A glycine sits in the middle of an acidic helix on this target, a DUF1896 domain-containing protein. With no side chain, it leaves a low spot among the surrounding serines, carboxylates and small hydrophobic residues. Facing it is a 64-residue minibinder that presents two helices.

Target: MKQKNRQVELSYYGLYLQKYLIENHPDKSSDKDFMAVREDLAADTFEQARLVGYSVEGAQELAMKALLQGLHFSEFRTVIDILENEFGTNVPAEKVRRLALVLLPRLKETFSGYPLSDDFALSSEYDSLYSELSGTIAVYLDEHGI

Starting binder: MKLIELTENLTDLQQKIVKVIYRFYEQADKDPSETERFRKFVEKYIYIFKGYYFDEETDEILPK

Folding the sequences together gives this model.
């Protein structure tokens, strides 16, 4: 019974995480070792919560929290938002995703200057990051004739 | 601040960068722990403003 449940748990968390990474963290969406570690963590969290008396729904909530911990803030989504909000006249809507993928590795130094966390978008530091990214992206686009 | 004079003849790129510089300057003025972010950004992008330089001792953007 537990062995069959484990296989179902890993399949569910694996599919959910893959979709989430493609949409929010494309730089991690092909990292099979990272995904396997997270899938195991989520399954372990669910099973442990059940052992100590959590309901199925409570254990599922804890498992999903463990699966996605540290992934709620999306650098990729932030870059897309800036391109759409600040550079819509320069960048056609159909090219935004591809340009964001090109920009993302070049912006890692900028992101590293901020205390990124699951709650970062709600912090006062978000506006500072948004402003700096907008300037950095503007320089990049100018240098590349965009 | 000498950048006020720059805003009258700036390209679109220069205007975007000046806006960020002023934001970081205001943050650093209110909270000294923010000074390094201001300095790093200015040092990185001051080259866009020909005829100006960044004085690290005074944290000012000055004509050459």
């Amino acid at each position: 019974m537990k062995q069959k449940n484990r296989q179902v748990e890993l399949s569910y968390y694996g599919l959910y995480l893959q979709k989430y990474l493609i949409e929010n963290h494309p730089d991690k969406s092909s990292d099979k070792d990272f995904m396997a570690v997270r899938e195991d963590l989520a399954a372990d969290t669910f099973e442990q919560a059940r052992l100590v008396g959590y309901s199925v729904e409570g254990a599922q909530e804890l498992a999903m929290k463990a699966l996605l911990q540290g992934l709620h803030f999306s650098e990729f989504r932030t870059v897309i938002d800036i391109l759409e909000n600040e550079f819509g006249t320069n960048v056609p809507a159909e090219k935004v995703r591809r340009l964001a993928l090109v920009l993302l590795p070049r912006l890692k130094e900028t992101f590293s200057g901020y205390p990124l966390s699951d709650d970062f978008a709600l912090s006062s530091e978000y506006d500072s990051l948004y402003s700096e990214l907008s300037g950095t992206i503007a320089v990049y686009l100018d240098e590349h004739g965009i | 601040m000498k950048l006020i004079e720059l805003t009258e003849n700036l390209t679109d790129l220069q205007q975007k960068i000046v806006k960020v510089i002023y934001r970081f300057y205001e943050q650093a003025d209110k909270d000294p722990s923010e000074t390094e972010r201001f300095r790093k950004f200015v040092e990185k992008y001051i080259y866009i403003f020909k005829g100006y330089y960044f004085d690290e001792e005074t944290d000012e953007i000055l004509p050459k």

Every structure and outcome here is an in silico prediction, and none has been measured. Each candidate is compared with the parent sequence, the best design so far. All substitutions are in the binder.

What does p.Leu13Phe/p.Tyr45Leu do? Leu13, in the first helix, rests against the target's Ala138, Val139 and Asp142. Tyr45, in the second, hydrogen-bonds to the target's Thr136 and leans on Val139.

Result: The candidate underperforms in silico by a wide margin, and no reliable complex emerges. Added bulk at 13 or the lost tyrosine could be responsible, but the pair cannot separate them.

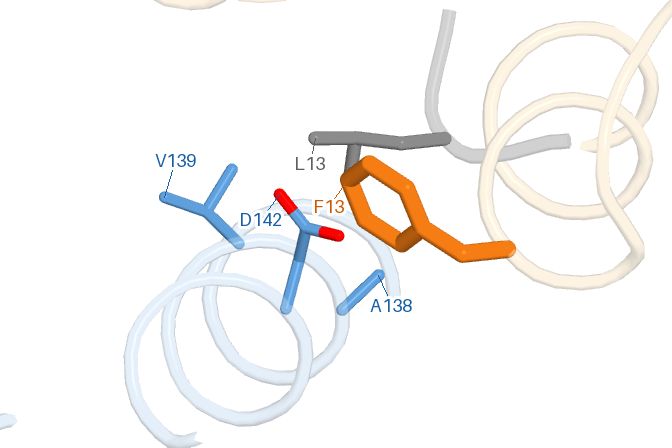
Position 13 in p.Leu13Phe near the target's Ala138, Val139 and Asp142, with the old side chain gray, the new one orange and target residues blue. Each close-up shows one of several predicted models, with close polar atoms joined by dashes; some don't hold up in repeat predictions, and the text doesn't count them.

How does p.Ile17Val/p.Phe41Leu fare? Ile17, in the first helix, covers the target's Gly135 and Val139, while Phe41, in the second, lies against Glu132.

Result: The predicted effect is negative. Val17 leaves Gly135 and only grazes Val139, although Leu41 still meets Glu132 and Tyr45 gains a hydrogen bond to the Thr136 backbone. Both side chains shrink, so the surface is probably less well filled.

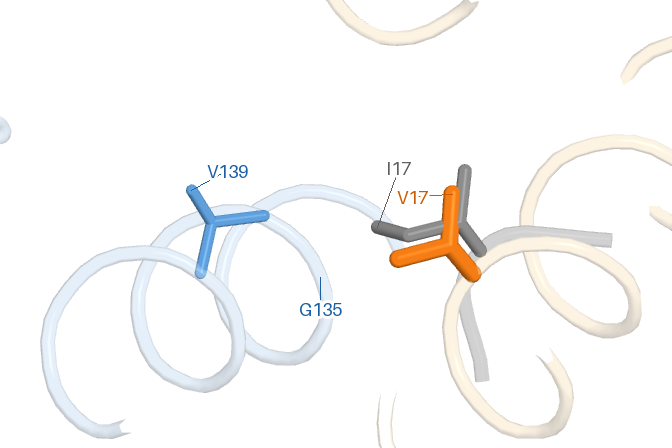
The p.Ile17Val substitution beside the target's Gly135 and Val139.

What about p.Leu13Phe alone, exchanging the leucine that touches the target's Ala138, Val139 and Asp142 for an aromatic ring?

Result: It is computed to be strongly unfavorable, with no dependable placement of the binder. This substitution alone could therefore account for the first candidate's outcome. A broad, rigid ring may not fit where the branched leucine does.

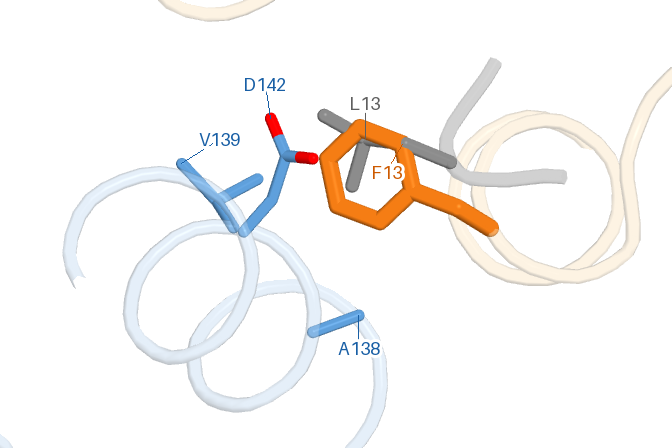
The p.Leu13Phe substitution with the target's Ala138, Val139 and Asp142.

How does the first helix take p.Lys16His/p.Phe24Tyr? Lys16 lies against the target's Phe87, and Phe24 against Ser128 and Glu132.

Result: Predicted binding is about unchanged, and the parent sequence stays. His16 touches Glu86, Phe87 and Ala138 and hydrogen-bonds to Ser134, while Tyr24 sits on Ser128 and Ser131. The binder's Arg23 gains a salt bridge to Glu86 but loses its bond to Ser131, and Ile17 slips off Val139. Gains and losses appear to cancel.

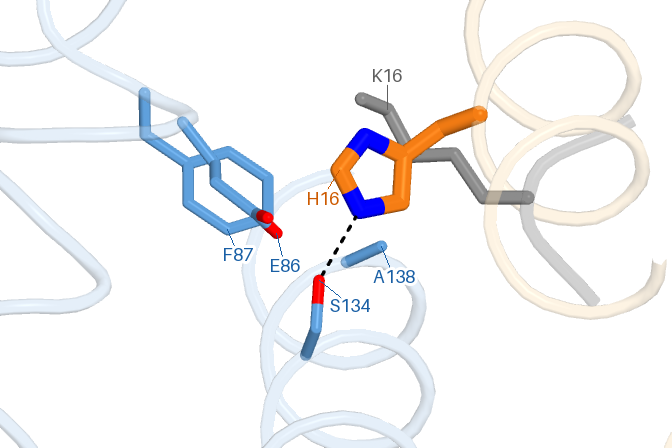
The p.Lys16His substitution among the target's Glu86, Phe87, Ser134 and Ala138.

What follows from p.Arg23Lys, which swaps one positive side chain for another? Arg23, in the first helix, touches the target's Asp127 and hydrogen-bonds to Ser131.

Result: The candidate outperforms in silico and becomes the parent sequence. Lys23 nestles against Asp127, Ser128 and Ser131 and forms a salt bridge with Asp127, while Tyr45 adds packing against Thr136. Lysine's compact charged tip plausibly reaches the carboxylate more easily than arginine's flat guanidinium group.

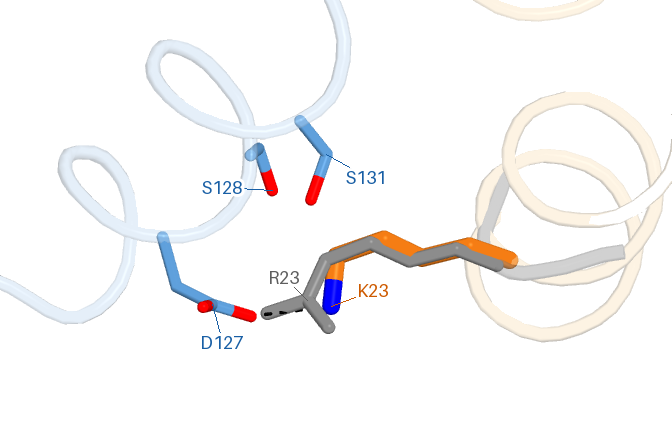
The p.Arg23Lys substitution facing the target's Asp127, Ser128 and Ser131.

Where does p.Phe24Leu/p.Tyr45Phe lead? Phe24 contacts the target's Ser128 and Glu132, and Tyr45 contacts Thr136 and Val139, with a hydrogen bond to the threonine.

Result: The predicted effect is sharply negative. Leu24 has no lasting contact with the target, and Phe45 keeps its packing but has no hydroxyl to offer Thr136. The salt bridge between Lys23 and Asp127 also disappears. Either substitution may contribute.

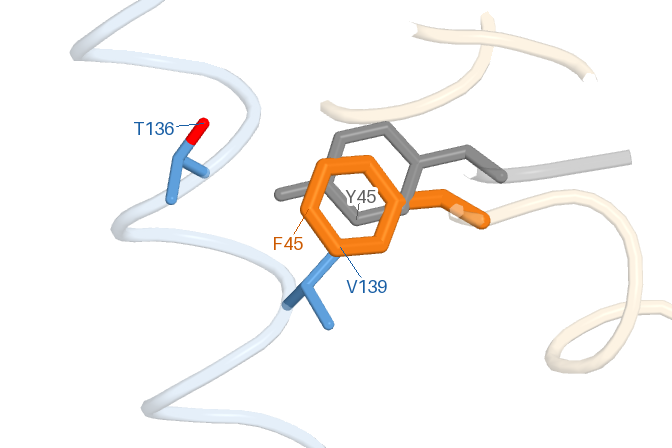
The p.Tyr45Phe substitution next to the target's Thr136 and Val139.

What happens with p.Phe41Trp, which enlarges the ring lying on the target's Glu132?

Result: This is computed to be unfavorable. Trp41 keeps Glu132, reaches Gly135 and hydrogen-bonds to Thr136. However, the binder's Ile17 loses Gly135, and Leu13 trades Ala138 and Val139 for Phe87 and Leu141. The larger indole seems to win its contacts by displacing its neighbors.

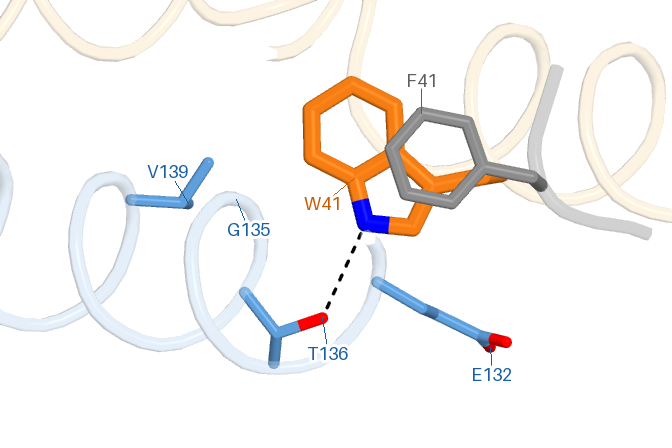
The p.Phe41Trp substitution with the target's Glu132, Gly135, Thr136 and Val139.

How does p.Leu13Phe behave with Lys23 in place? Leu13 still sits against the target's Ala138, Val139 and Asp142.

Result: The candidate underperforms badly in silico, again without a trustworthy complex. The lysine farther along the helix does not rescue it, consistent with a local problem of fit.

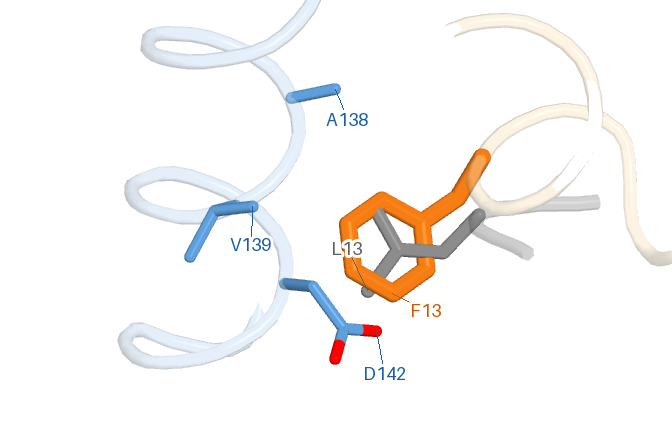
Position 13 in p.Leu13Phe, near the target's Ala138, Val139 and Asp142.

What does a negative charge do in p.Thr7Asp? Thr7 lies in a binder loop and has no persistent contact with the target.

Result: The prediction hardly moves, and the substitution is not kept. Asp7 also stays clear of the target, presumably too far away for its charge to matter.

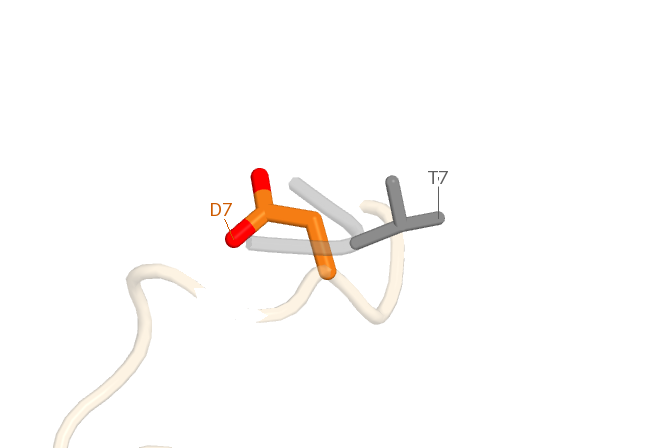
The p.Thr7Asp substitution, with no target residue close enough to draw.

What comes of p.Gln27Tyr/p.Lys44Ser? Gln27, in the first helix, hydrogen-bonds to the target's Ser128, and Lys44, in the second, just brushes Glu109.

Result: The pair is computed to be highly unfavorable, and the binder finds no convincing position. Tyrosine may be too bulky to stand in for glutamine, and removing a positive charge could also hurt against this acidic surface.

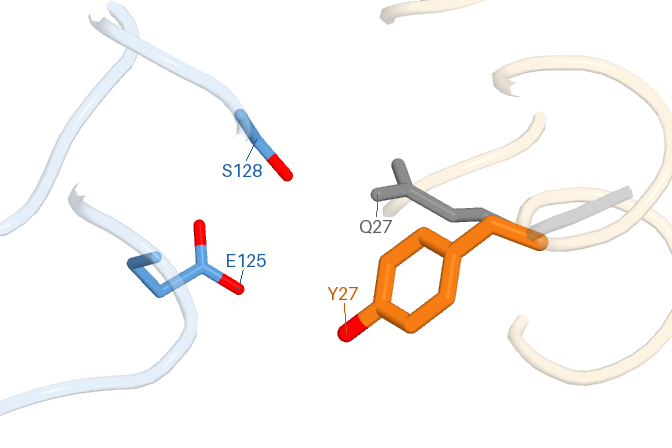
The p.Gln27Tyr substitution near the target's Glu125 and Ser128, with the variant laid onto the earlier design's pose.

How does p.Leu13Ile/p.Phe24Tyr turn out? Leu13 meets the target's Ala138, Val139 and Asp142, while Phe24 meets Ser128 and Glu132.

Result: The predicted effect is large and negative, with no reliable structure to inspect. Tyr24 was tolerated earlier alongside His16 and Arg23, so the trouble could lie with Ile13 or with this particular combination.

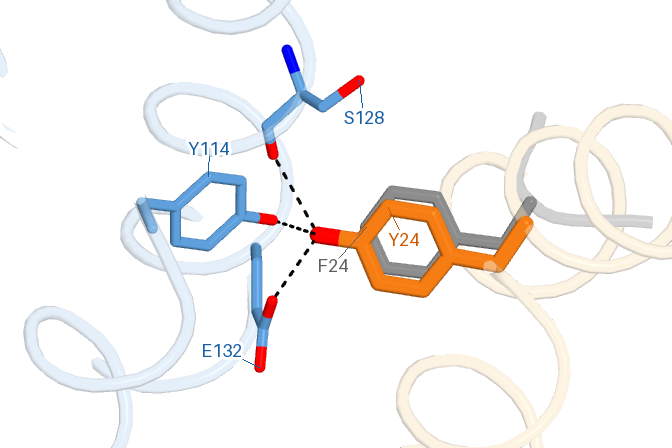
The p.Phe24Tyr substitution near the target's Tyr114, Ser128 and Glu132.

What does p.Tyr45Phe/p.Ile48Val do to the second helix? Tyr45 hydrogen-bonds to the target's Thr136 and rests on it and Val139, while Ile48 only skims Val139.

Result: In silico, the candidate underperforms severely. Phe45 keeps the packing and Val48 settles against Val139, but the hydrogen bond is gone. Both candidates carrying Phe45 fall far behind, which suggests that the hydroxyl matters in this pose, though neither tests it alone.

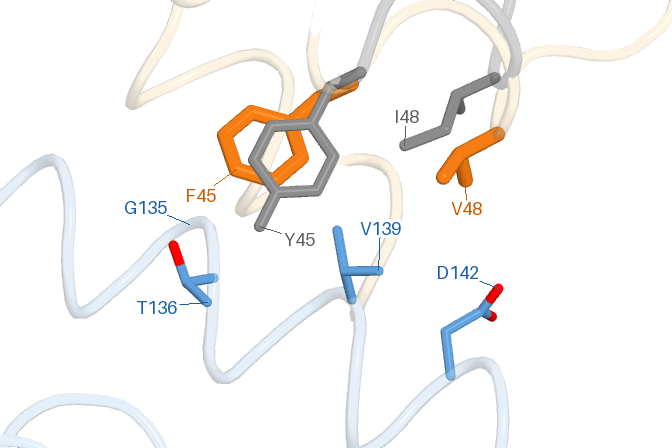
The p.Tyr45Phe/p.Ile48Val substitutions with the target's Gly135, Thr136, Val139 and Asp142.

What is the effect of p.Gln27Met/p.Glu34Lys? Gln27 hydrogen-bonds to the target's Ser128, and Glu34, in the second helix, sits near the similarly charged Glu125.

Result: The combination is computed to be very unfavorable. Met27 lies against Asp127 and Ser128 without the hydrogen bond, Lys34 bonds to Ser128 instead, and Lys23 loses its salt bridge. Relieving a charge repulsion looks helpful on paper, but any benefit is apparently outweighed by the disturbed polar network.

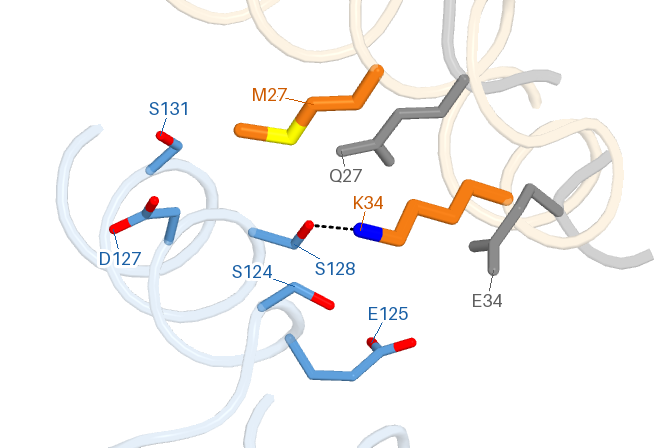
The p.Gln27Met/p.Glu34Lys substitutions facing the target's Ser124, Glu125, Asp127, Ser128 and Ser131.

How about p.Gln27Tyr/p.Phe41Glu? These replace the glutamine bonded to the target's Ser128 and the ring resting on Glu132.

Result: The candidate underperforms heavily in silico, and its placement is uncertain. Glu41 would put a negative charge beside Glu132, a likely repulsion, but Tyr27 also appeared in an earlier poor candidate, so the cause stays open.

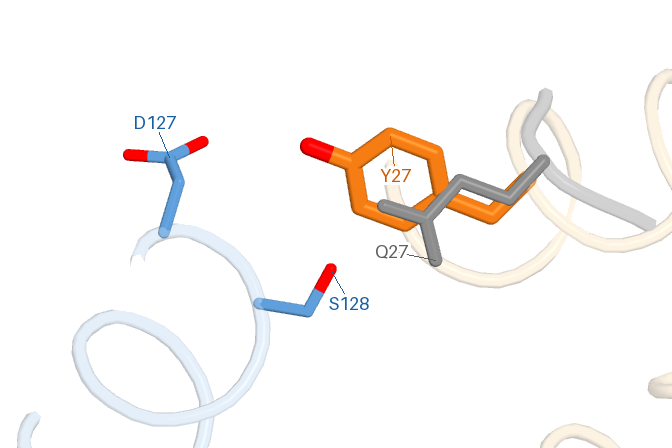
The p.Gln27Tyr substitution near the target's Asp127 and Ser128, with the variant laid onto the earlier design's pose.

What changes with p.Ile17Leu, which moves a branch on the side chain covering the target's Gly135 and Val139?

Result: The predicted effect is negative. Leu17 touches the same residues, and Arg37 even gains a hydrogen bond to the target's Gly113 backbone, so the contacts do not explain the drop. Together with the Val17 candidate, this hints that isoleucine's exact shape suits the spot.

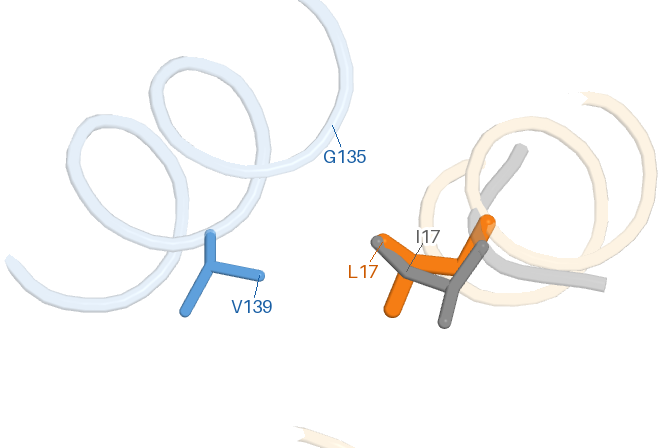
The p.Ile17Leu substitution over the target's Gly135 and Val139.

What does p.Leu13Ile/p.Phe24Met bring? Leu13 lies on the target's Ala138, Val139 and Asp142, and Phe24 on Ser128 and Glu132.

Result: This candidate outperforms in silico and takes over as the parent sequence. The binder shifts, and Ile13 now touches Phe87, Asn90, Ala138, Leu141 and Asp142, while Met24 keeps Glu132. The binder's Asp12 and Lys16 gain hydrogen bonds to Asn90, and Lys16 adds one to the Glu86 backbone. In exchange, Ile17 leaves Gly135, Val20 leaves Ser131 and Lys23 no longer rests on Asp127.

Ile13 fared very poorly with Tyr24, so its partner matters. Flexible methionine may permit a repositioning that a rigid ring resists, although neither substitution is tested alone.

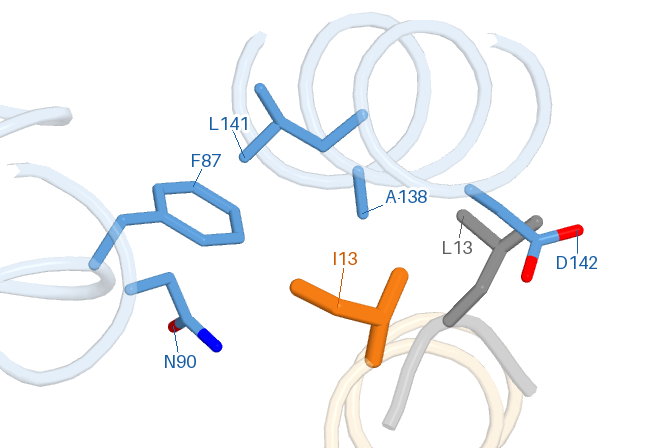
The p.Leu13Ile substitution among the target's Phe87, Asn90, Ala138, Leu141 and Asp142, with the old binder laid onto the new pose.

How does this arrangement respond to p.Ile13Phe/p.Met24Leu? Ile13 sits among the target's Phe87, Asn90, Ala138, Leu141 and Asp142, and Met24 lies along Glu132.

Result: The pair is computed to be deeply unfavorable, leaving no credible complex. This matches every earlier appearance of Phe13, although Leu24, which previously lost touch with the target, may add to the damage.

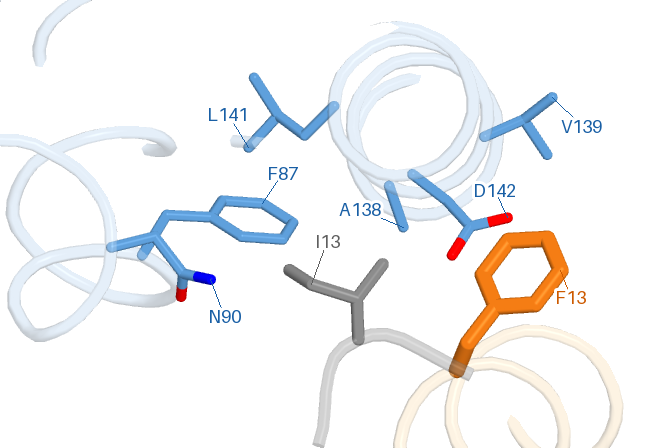
The p.Ile13Phe substitution with the target's Phe87, Asn90, Ala138, Val139, Leu141 and Asp142.

The best design overall carries p.Leu13Ile/p.Arg23Lys/p.Phe24Met. It outperforms the start in silico, and its interface is predicted with confidence.

Final binder: MKLIELTENLTDIQQKIVKVIYKMYEQADKDPSETERFRKFVEKYIYIFKGYYFDEETDEILPK

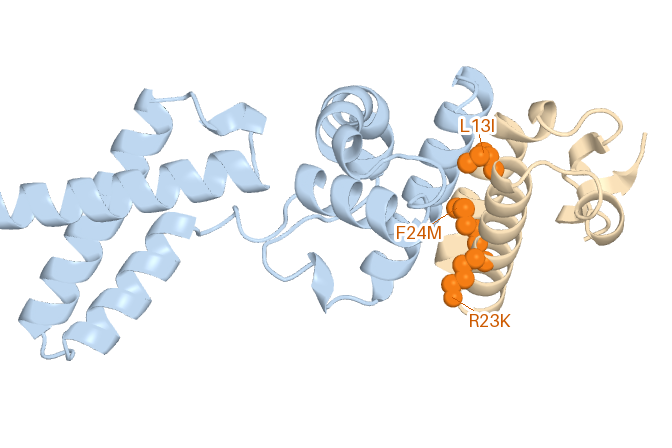
The whole final complex, with the target pale blue, the binder pale orange and side chains that differ from the start as orange spheres.

For this target, the predictions favor a closely fitted hydrophobic core. Binder position 13 suits a branched aliphatic side chain, best as isoleucine between the target's Phe87 and Leu141 when paired with Met24 on Glu132. Ile17 covers Ala138 and Val139, Val20 and Phe41 fill the low spot at Gly135, and Tyr45 and Ile48 close over Val139.

Around that core, they favor polar partners. The binder's Asp12 and Lys16 bond to the target's Asn90, Gln27 to Ser131 and the Asp127 backbone, and Tyr47 to Glu143, while Arg37 forms a salt bridge with Glu125. Lysine is preferred to arginine at 23, and tyrosine looks safest at 45, though their polar bonds were seen before the binder shifted.

The clearest substitution to avoid is phenylalanine at 13, followed by leucine at 17 and tryptophan at 41. On weaker evidence from paired substitutions, the predictions also disfavor leucine at 24, shrinking 17 or 41, an acid at 41, and replacing Gln27 or Tyr45.